# Antibody design against a DUF1330 domain-containing protein

The target is a DUF1330 domain-containing protein from Gammaproteobacteria.

Target sequence: MPAFLIVHSKLTDADAFEHYVKAAGPSLERYQGTYLLGGSLSEVLEGSHDKDRTVIFQFPSIEDAKSWYQSEEYRSVKPLREHTGAFDFVLVNSF

Starting antibody Fv, numbered sequentially along each chain: VH: QVQLQQPGAELVRPGASVKLSCKASGYTSNYYEVNWFKQRPDQGLEWIGRIIAGFGLIHYNQKFKDKAILTVDRSSSTAYMQLSSLTSEDSAVYYCTRDDLGPPDDVDGEYWGQGTSVTVSS VL: DVVMTQTPLSLPVSLGDQASISCRSSQTVDPSDLFDDLHWYLQKPGQSPKLLIYKISNRASGVPDRFSGSGSGTDFTLKISRVEAEDLGVYFCSQDYGNTITFGGGTKLEIK

Structure prediction before any mutation:
Amino acid sequence: MPAFLIVHSKLTDADAFEHYVKAAGPSLERYQGTYLLGGSLSEVLEGSHDKDRTVIFQFPSIEDAKSWYQSEEYRSVKPLREHTGAFDFVLVNSF
Amino acid sequence: QVQLQQPGAELVRPGASVKLSCKASGYTSNYYEVNWFKQRPDQGLEWIGRIIAGFGLIHYNQKFKDKAILTVDRSSSTAYMQLSSLTSEDSAVYYCTRDDLGPPDDVDGEYWGQGTSVTVSS
Amino acid sequence: DVVMTQTPLSLPVSLGDQASISCRSSQTVDPSDLFDDLHWYLQKPGQSPKLLIYKISNRASGVPDRFSGSGSGTDFTLKISRVEAEDLGVYFCSQDYGNTITFGGGTKLEIK
């Protein structure tokens, strides 16, 4: 069953974030994580939400997504994301 | 064996728009960057911008942010640049490059398209 | 904004001569920063640019040993130890900085 990684973010250093993205892409590819969609916040229609950017990646399974997040490939580049903004990484199964 | 195909020439009228293509073949990665460049004989090379396929990131040179729109069709491995409100100053050769995302210290895989010659004439 | 200045604009040579091309940047290149780089390109007549030297001094694949890059800070040099006919064309330096790319104005290497 496919799994989705939903990343909500609010960037404070876009240049440093681009450096992270360039390094992180190969790690996602290794675990078959693919970009599905992304966008910027238009408005909050109900509830509360404190981020202004959303990107969604699709994985073949929740196990693939977890393996990616825990991998040396990702862990070695994760420090590049520190101090680039605030992030919520949310992993969901498809129904 | 990567190849980037660009149309050889485009003849367009002032005030119109043109959408330039850069079709990649021989690649398998879903995460890559495409850069676009403008070259006029009297003004050298200028970087227009970059699109990173797979993260929704686009970075424009400020000079071109109101002139160019970068997109990617991931299913066809084709990058596009739309140039709007064309004037004679937009007459140039436009190059695309593609590089798969990888370690920051590995830049020895950059490929250039052959370029599209855009001529804006009334 | 980074400004790159190349000298000379035109470099006439005889085959077999040594050639030296200078590039000066308004922005210091930090060799410990993996995202701040200085490169050299050659554009032969009728062709697209081709990478020659990356990260100041590393030759790209297939580039002969007669090409060498050097420099630090804001001043960089490309040297060709013995110019051959296939070396003729326009040479550009470029800098990656702040995720932007800036080129020098170019140096045309041509037969005297």

All structures and binding effects described here are computed, not measured.

## Round 1: heavy E33R and light N99V

Heavy E33R with light N99V gives a poorer predicted binder than the starting design, which remains the template. Heavy Glu33 forms a salt bridge with target Lys22, whereas arginine puts two positive charges together. Light Val99 cannot make asparagine's hydrogen bonds to target His19 and the Asp15 backbone. Either loss could be responsible.

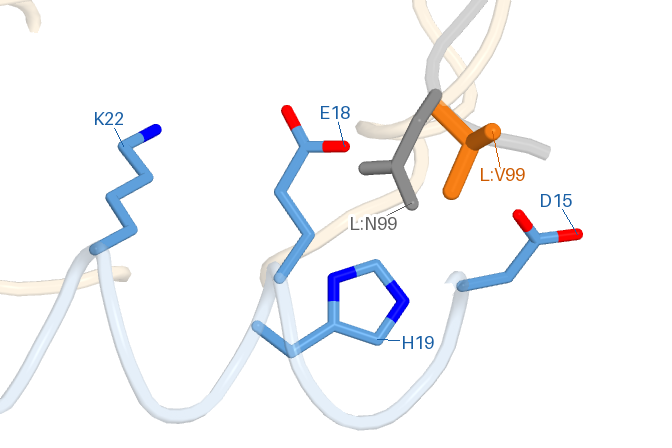
Light N99V beside target Asp15, Glu18 and His19, with the old side chain gray, the new one orange and target residues blue. Each close-up shows one of several predicted models, with close polar atoms joined by dashes; the text counts only contacts that most of the models share.

## Round 2: heavy T28D and F55W

With heavy T28D and F55W, the design is a poorer predicted binder. Heavy position 28 has little contact either way. The larger ring at heavy 55 trades target Gly25 and Leu28 for Phe17 and Val55, and heavy Ile52 loses target Val21, suggesting that the bulk disturbs nearby packing.

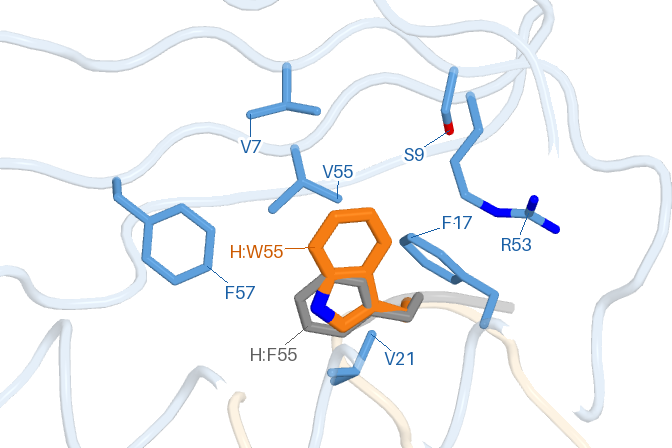
Heavy F55W near target Phe17, Val21, Val55 and Phe57, with the old binder laid onto the new pose.

## Round 3: heavy F55E and G102M

Heavy F55E and G102M make a better predicted binder, which becomes the template. The pose shifts, and heavy Glu55 gains a salt bridge with target Arg53. Heavy Met102 lies against target Gly25, Leu28, Glu29, Thr34 and Phe57, covering much of the surface that heavy Phe55 vacates. The changes appear complementary, although neither is tested alone.

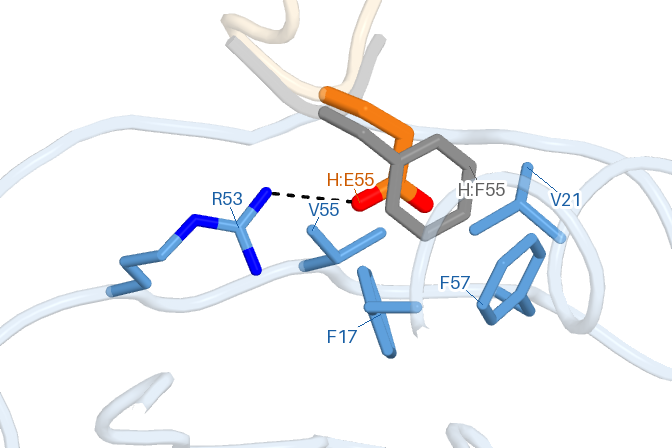
Heavy F55E near target Val21, Arg53 and Phe57, with the old binder laid onto the new pose.

## Round 4: heavy N30R and L57S

A far poorer predicted binder results from heavy N30R and L57S. In the template, heavy Asn30 hydrogen-bonds to the backbone of target Tyr35, and heavy Leu57 rests against target Phe17 and Glu18. The variant cannot be placed reliably, so disruption of these contacts is only a possible explanation.

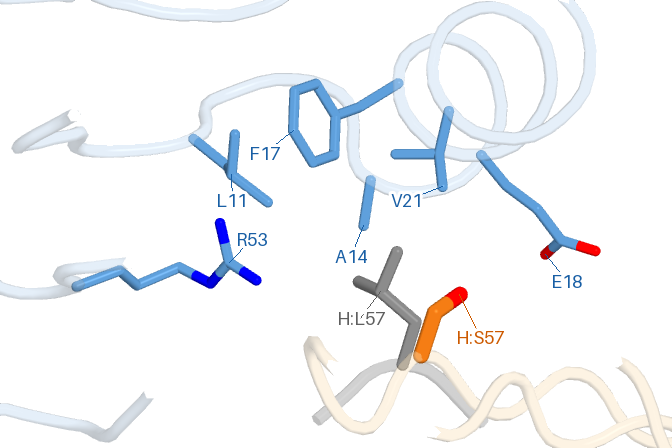
Heavy L57S near target Phe17 and Glu18, with the variant laid onto the template's pose.

## Round 5: heavy Y31R and L57I

Combining heavy Y31R and L57I yields a much poorer predicted binder. Both positions keep their partners, though heavy Leu101 and Met102 lose some packing. The contacts explain little, but burying arginine's charge against target Tyr35 and Phe57 may be costly.

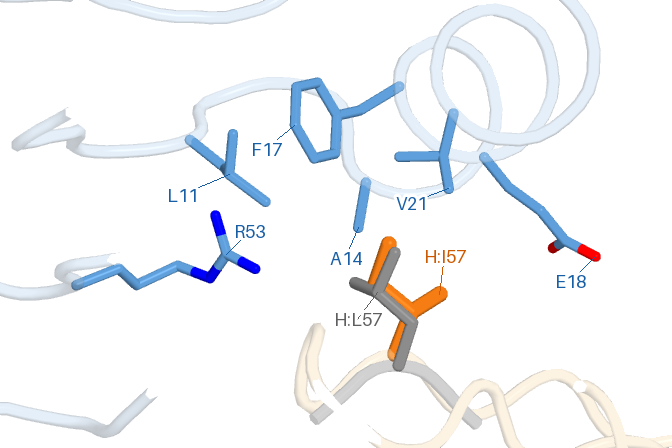
Heavy L57I beside target Leu11, Phe17 and Glu18.

## Round 6: heavy E55V and L57V

The heavy E55V and L57V variant is a far poorer predicted binder. Heavy Val55 keeps the backbone hydrogen bond to target Arg53 but has no charge for the salt bridge. Heavy Val57 still meets target Phe17 and Glu18, perhaps less snugly than the longer leucine.

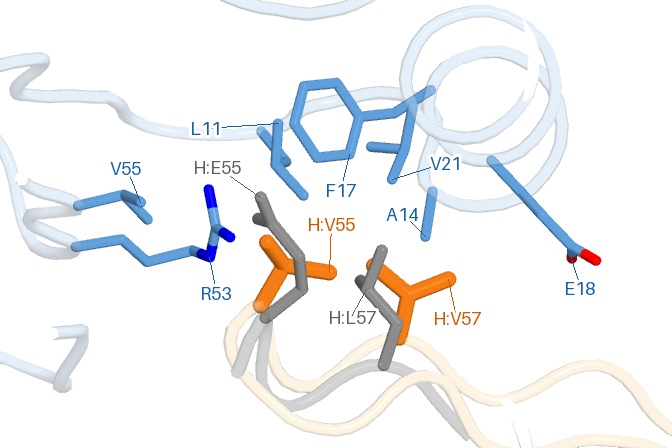
Heavy E55V and L57V near target Phe17, Glu18, Val21 and Arg53.

## Round 7: heavy Y31F and light N99R

Heavy Y31F plus light N99R is a poorer predicted binder. Heavy Phe31 retains target Tyr35 and Phe57 and adds Val21. Light Arg99 forms a salt bridge with target Asp15, which may not repay the lost hydrogen bonds to target Asp15, Glu18 and His19.

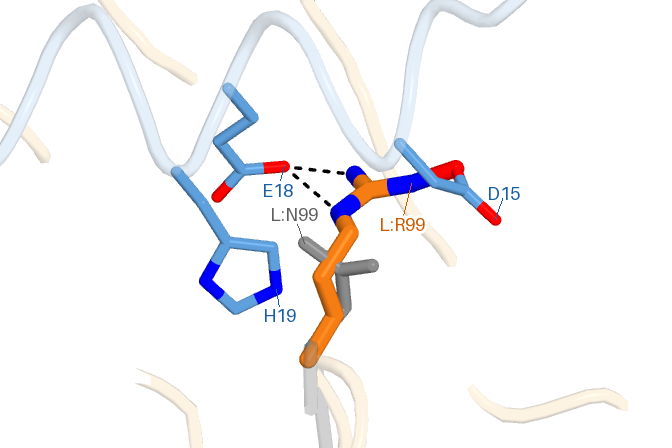
Light N99R beside target Asp15, Glu18 and His19.

## Round 8: heavy R50W and D105R

Heavy R50W and D105R produce a much poorer predicted binder. At heavy 50, the salt bridge with target Glu18 gives way to simple packing. Heavy Arg105 turns a repulsion from target Glu29 into a salt bridge, but depriving target Glu18 of a polar partner may matter more.

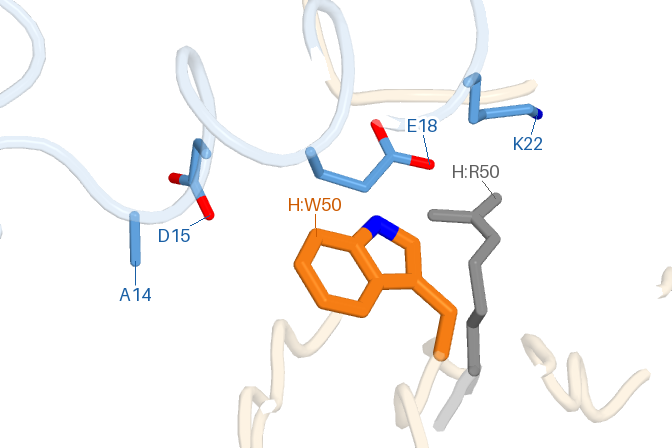
Heavy R50W beside target Glu18 and Lys22.

## Round 9: heavy P104V and light N99S

After heavy P104V and light N99S, the design is a comparable predicted binder, and the template stays. Heavy Val104 makes fuller contact with target Glu29. Light Ser99 holds only target His19, through packing and a backbone hydrogen bond. Both changes may be tolerated, or their effects may cancel.

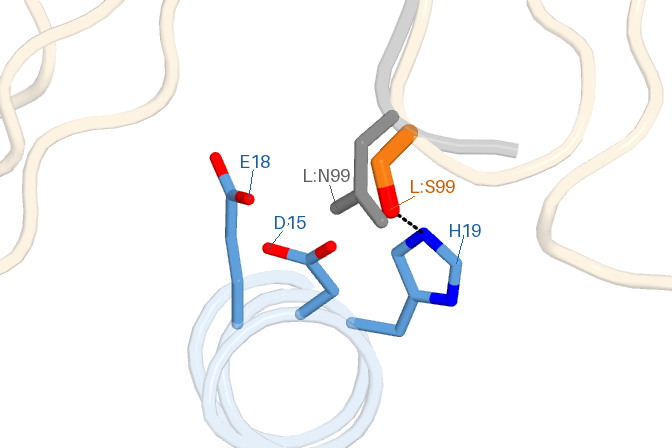
Light N99S near target Asp15, Glu18 and His19.

## Round 10: heavy G54L and light G98S

Pairing heavy G54L with light G98S makes a far poorer predicted binder. Heavy Leu54 keeps the backbone hydrogen bond to target Tyr35 and adds packing there, while heavy Arg74 loses that contact. Light Ser98 loses a backbone hydrogen bond to target His19. Either loop may need the backbone angles that glycine allows.

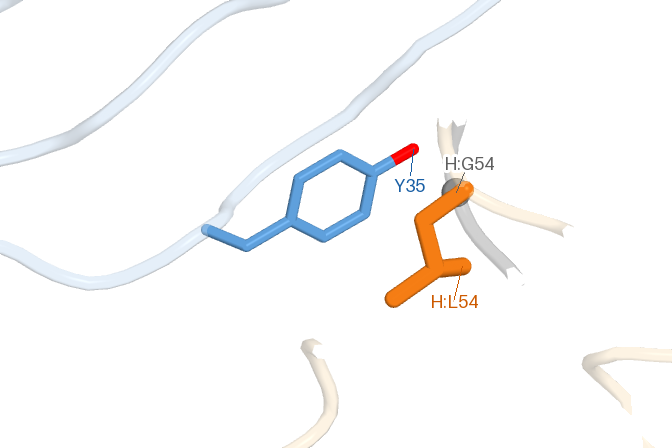
Heavy G54L beside target Tyr35.

## Round 11: heavy R50I and G56S

With heavy R50I and G56S, the antibody is a much poorer predicted binder. Nonpolar heavy Ile50 hardly reaches target Glu18, ending that salt bridge, and the one between heavy Glu33 and target Lys22 also disappears. These losses are a likely cause, though heavy Ser56, which makes no lasting contact, could alter the loop.

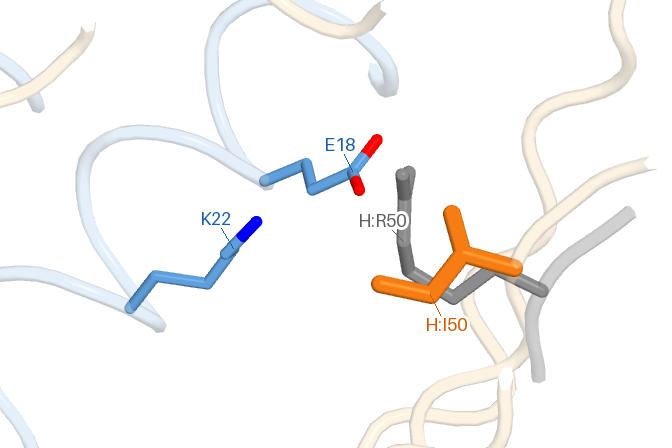
Heavy R50I near target Glu18 and Lys22.

## Round 12: heavy P104R and light G98S

Heavy P104R and light G98S leave the design a similar predicted binder, and neither is kept. Heavy Arg104 forms a salt bridge with target Glu29, possibly offsetting the hydrogen bond lost between light 98 and target His19. Since light G98S is tolerated here, heavy G54L becomes the likelier problem in round 10.

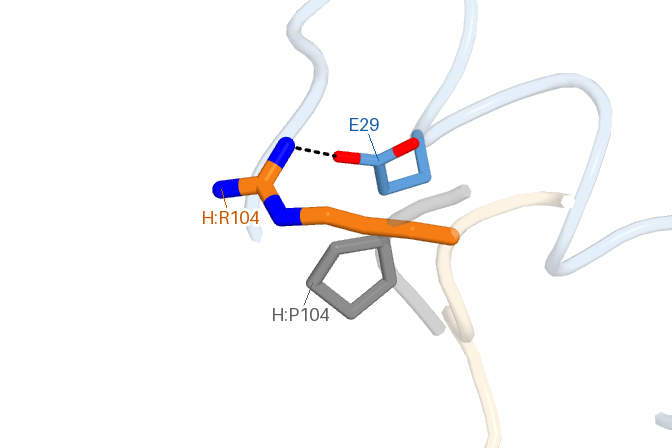
Heavy P104R beside target Glu29.

## Round 13: heavy Y31D and light F35Y

Heavy Y31D together with light F35Y gives a far poorer predicted binder. The short, charged heavy Asp31 touches target Tyr35 but no longer Phe57. Light Tyr35 keeps target His19 and loses Leu80. Both changes add polarity where hydrophobic contact may be preferred.

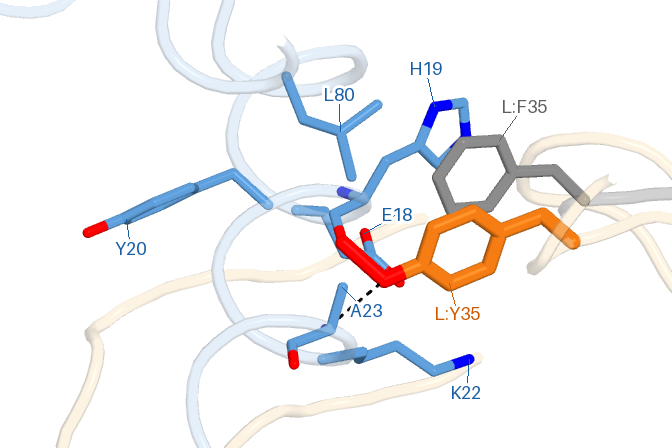
Light F35Y near target His19 and Leu80.

## Round 14: heavy Y31V and E55D

A much poorer predicted binder comes from heavy Y31V and E55D. Its placement is too uncertain to assign contacts. Both side chains shrink, so heavy Val31 might fall short of target Phe57, and heavy Asp55, despite keeping the charge, might miss target Arg53.

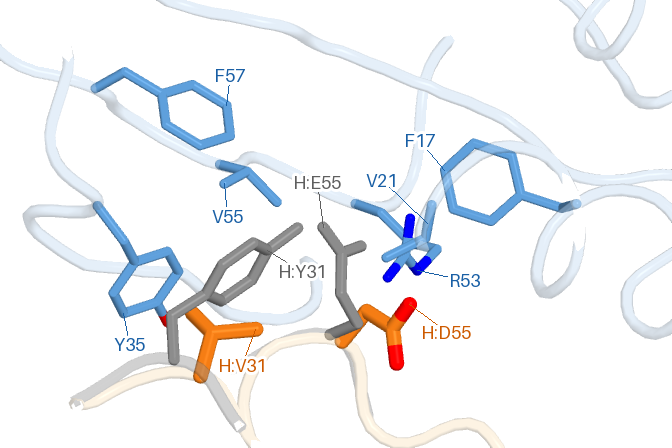
Heavy E55D and Y31V with target Tyr35, Arg53 and Phe57.

## Round 15: heavy Y31K and D105N

The design carrying heavy Y31K and D105N is a far poorer predicted binder. The pose shifts, and heavy Lys31 loses target Phe57. Heavy Asn105 removes a negative charge near target Glu29, but that relief seems not to compensate for losing the ring at heavy 31.

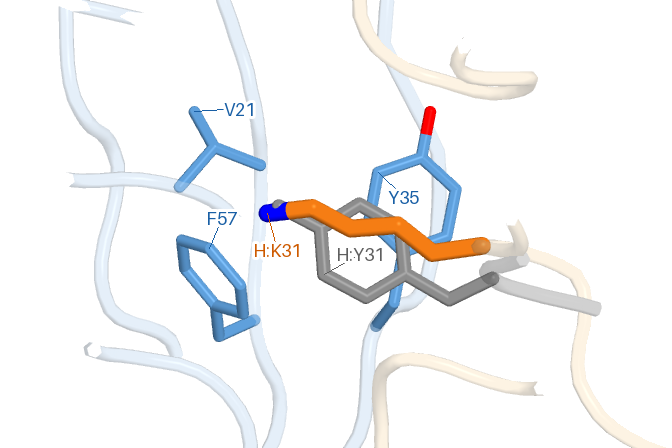
Heavy Y31K near target Val21, Tyr35 and Phe57.

## Round 16: heavy Y31F and E33Y

Heavy Y31F and E33Y yield a poorer predicted binder. Heavy Phe31 packs as in round 7, while heavy Tyr33 leans against target Lys22 without a salt bridge. The missing charge pair is a plausible cause, but heavy Y31F, common to both rounds, may contribute.

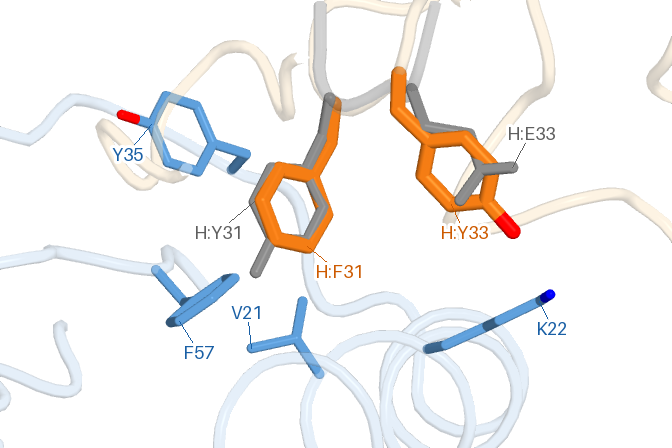
Heavy Y31F and E33Y beside target Val21, Lys22, Tyr35 and Phe57.

## Round 17: heavy R50Y and D105Y

With heavy R50Y and D105Y, the design is a better predicted binder and becomes the template. Heavy Tyr50 lies against target Glu18 and Lys22 and hydrogen-bonds to the glutamate, which tryptophan and isoleucine do not do here. Heavy Tyr105 only grazes the target. The pair removes like-charge encounters with target Lys22 and Glu29, which may explain the gain.

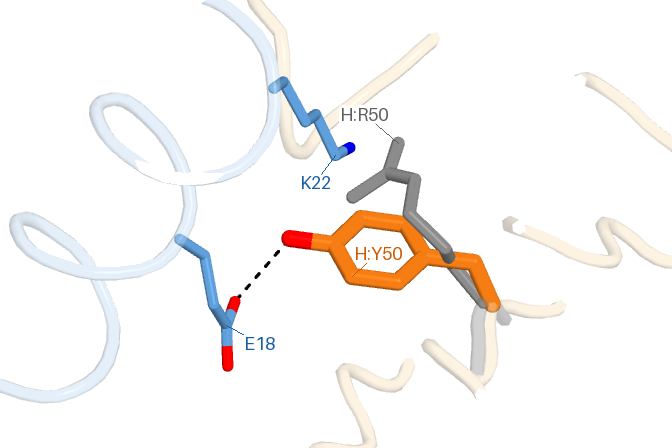
Heavy R50Y beside target Glu18 and Lys22.

## Round 18: heavy I52L and P103S

Heavy I52L and P103S give a better predicted binder, and both are kept. Heavy Leu52 meets target Glu18 and Val21 as isoleucine does, while heavy Ser103 gives up proline's contact with target Glu29. Elsewhere, heavy Tyr31, Leu57 and Met102 pick up target Phe57, Leu11 and Gly25, respectively, as other contacts fade. The loops may settle more favorably, but no single contact explains the result.

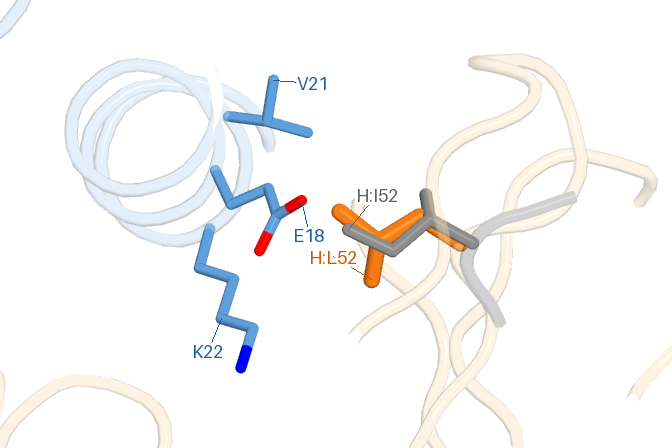
Heavy I52L near target Glu18, Val21 and Lys22.

## The final design

The best design carries heavy R50Y, I52L, F55E, G102M, P103S and D105Y, with the light chain unchanged. It is a far better predicted binder than the start, and its interface is modelled with confidence.

Final sequence: VH: QVQLQQPGAELVRPGASVKLSCKASGYTSNYYEVNWFKQRPDQGLEWIGYILAGEGLIHYNQKFKDKAILTVDRSSSTAYMQLSSLTSEDSAVYYCTRDDLMSPYDVDGEYWGQGTSVTVSS VL: DVVMTQTPLSLPVSLGDQASISCRSSQTVDPSDLFDDLHWYLQKPGQSPKLLIYKISNRASGVPDRFSGSGSGTDFTLKISRVEAEDLGVYFCSQDYGNTITFGGGTKLEIK

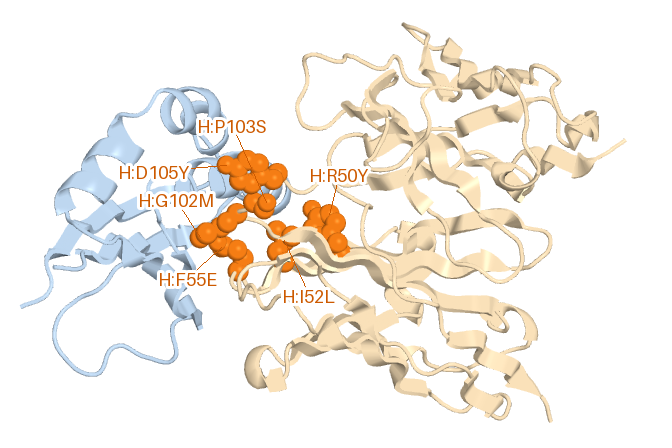
The whole final complex, with the target pale blue, the binder pale orange and side chains that differ from the start as orange spheres.

## What this target wants from a binder

Because the changes come in pairs, preferences at single positions are inferences. The predictions favor well-placed partners for the target's charges: heavy Glu33 for target Lys22, heavy Glu55 for target Arg53, and a neutral hydrogen-bond donor, heavy Tyr50, for target Glu18. A small polar residue at light 99 suits the patch around target His19.

They also favor hydrophobic packing: heavy Tyr31 on target Tyr35 and Phe57, heavy Leu52 on target Val21, heavy Leu57 on target Leu11 and Phe17, heavy Met102 on target Leu28, and light Phe35 on target Leu80.

The predictions argue against charged or small residues at heavy 31, losing the acid at heavy 33, bulk at heavy 54, shortening heavy Glu55, replacing heavy Leu57, and any residue at heavy 50 that makes no polar bond to target Glu18. Adding a salt bridge to target Asp15 or Glu29 brings no predicted gain in the pairs tried.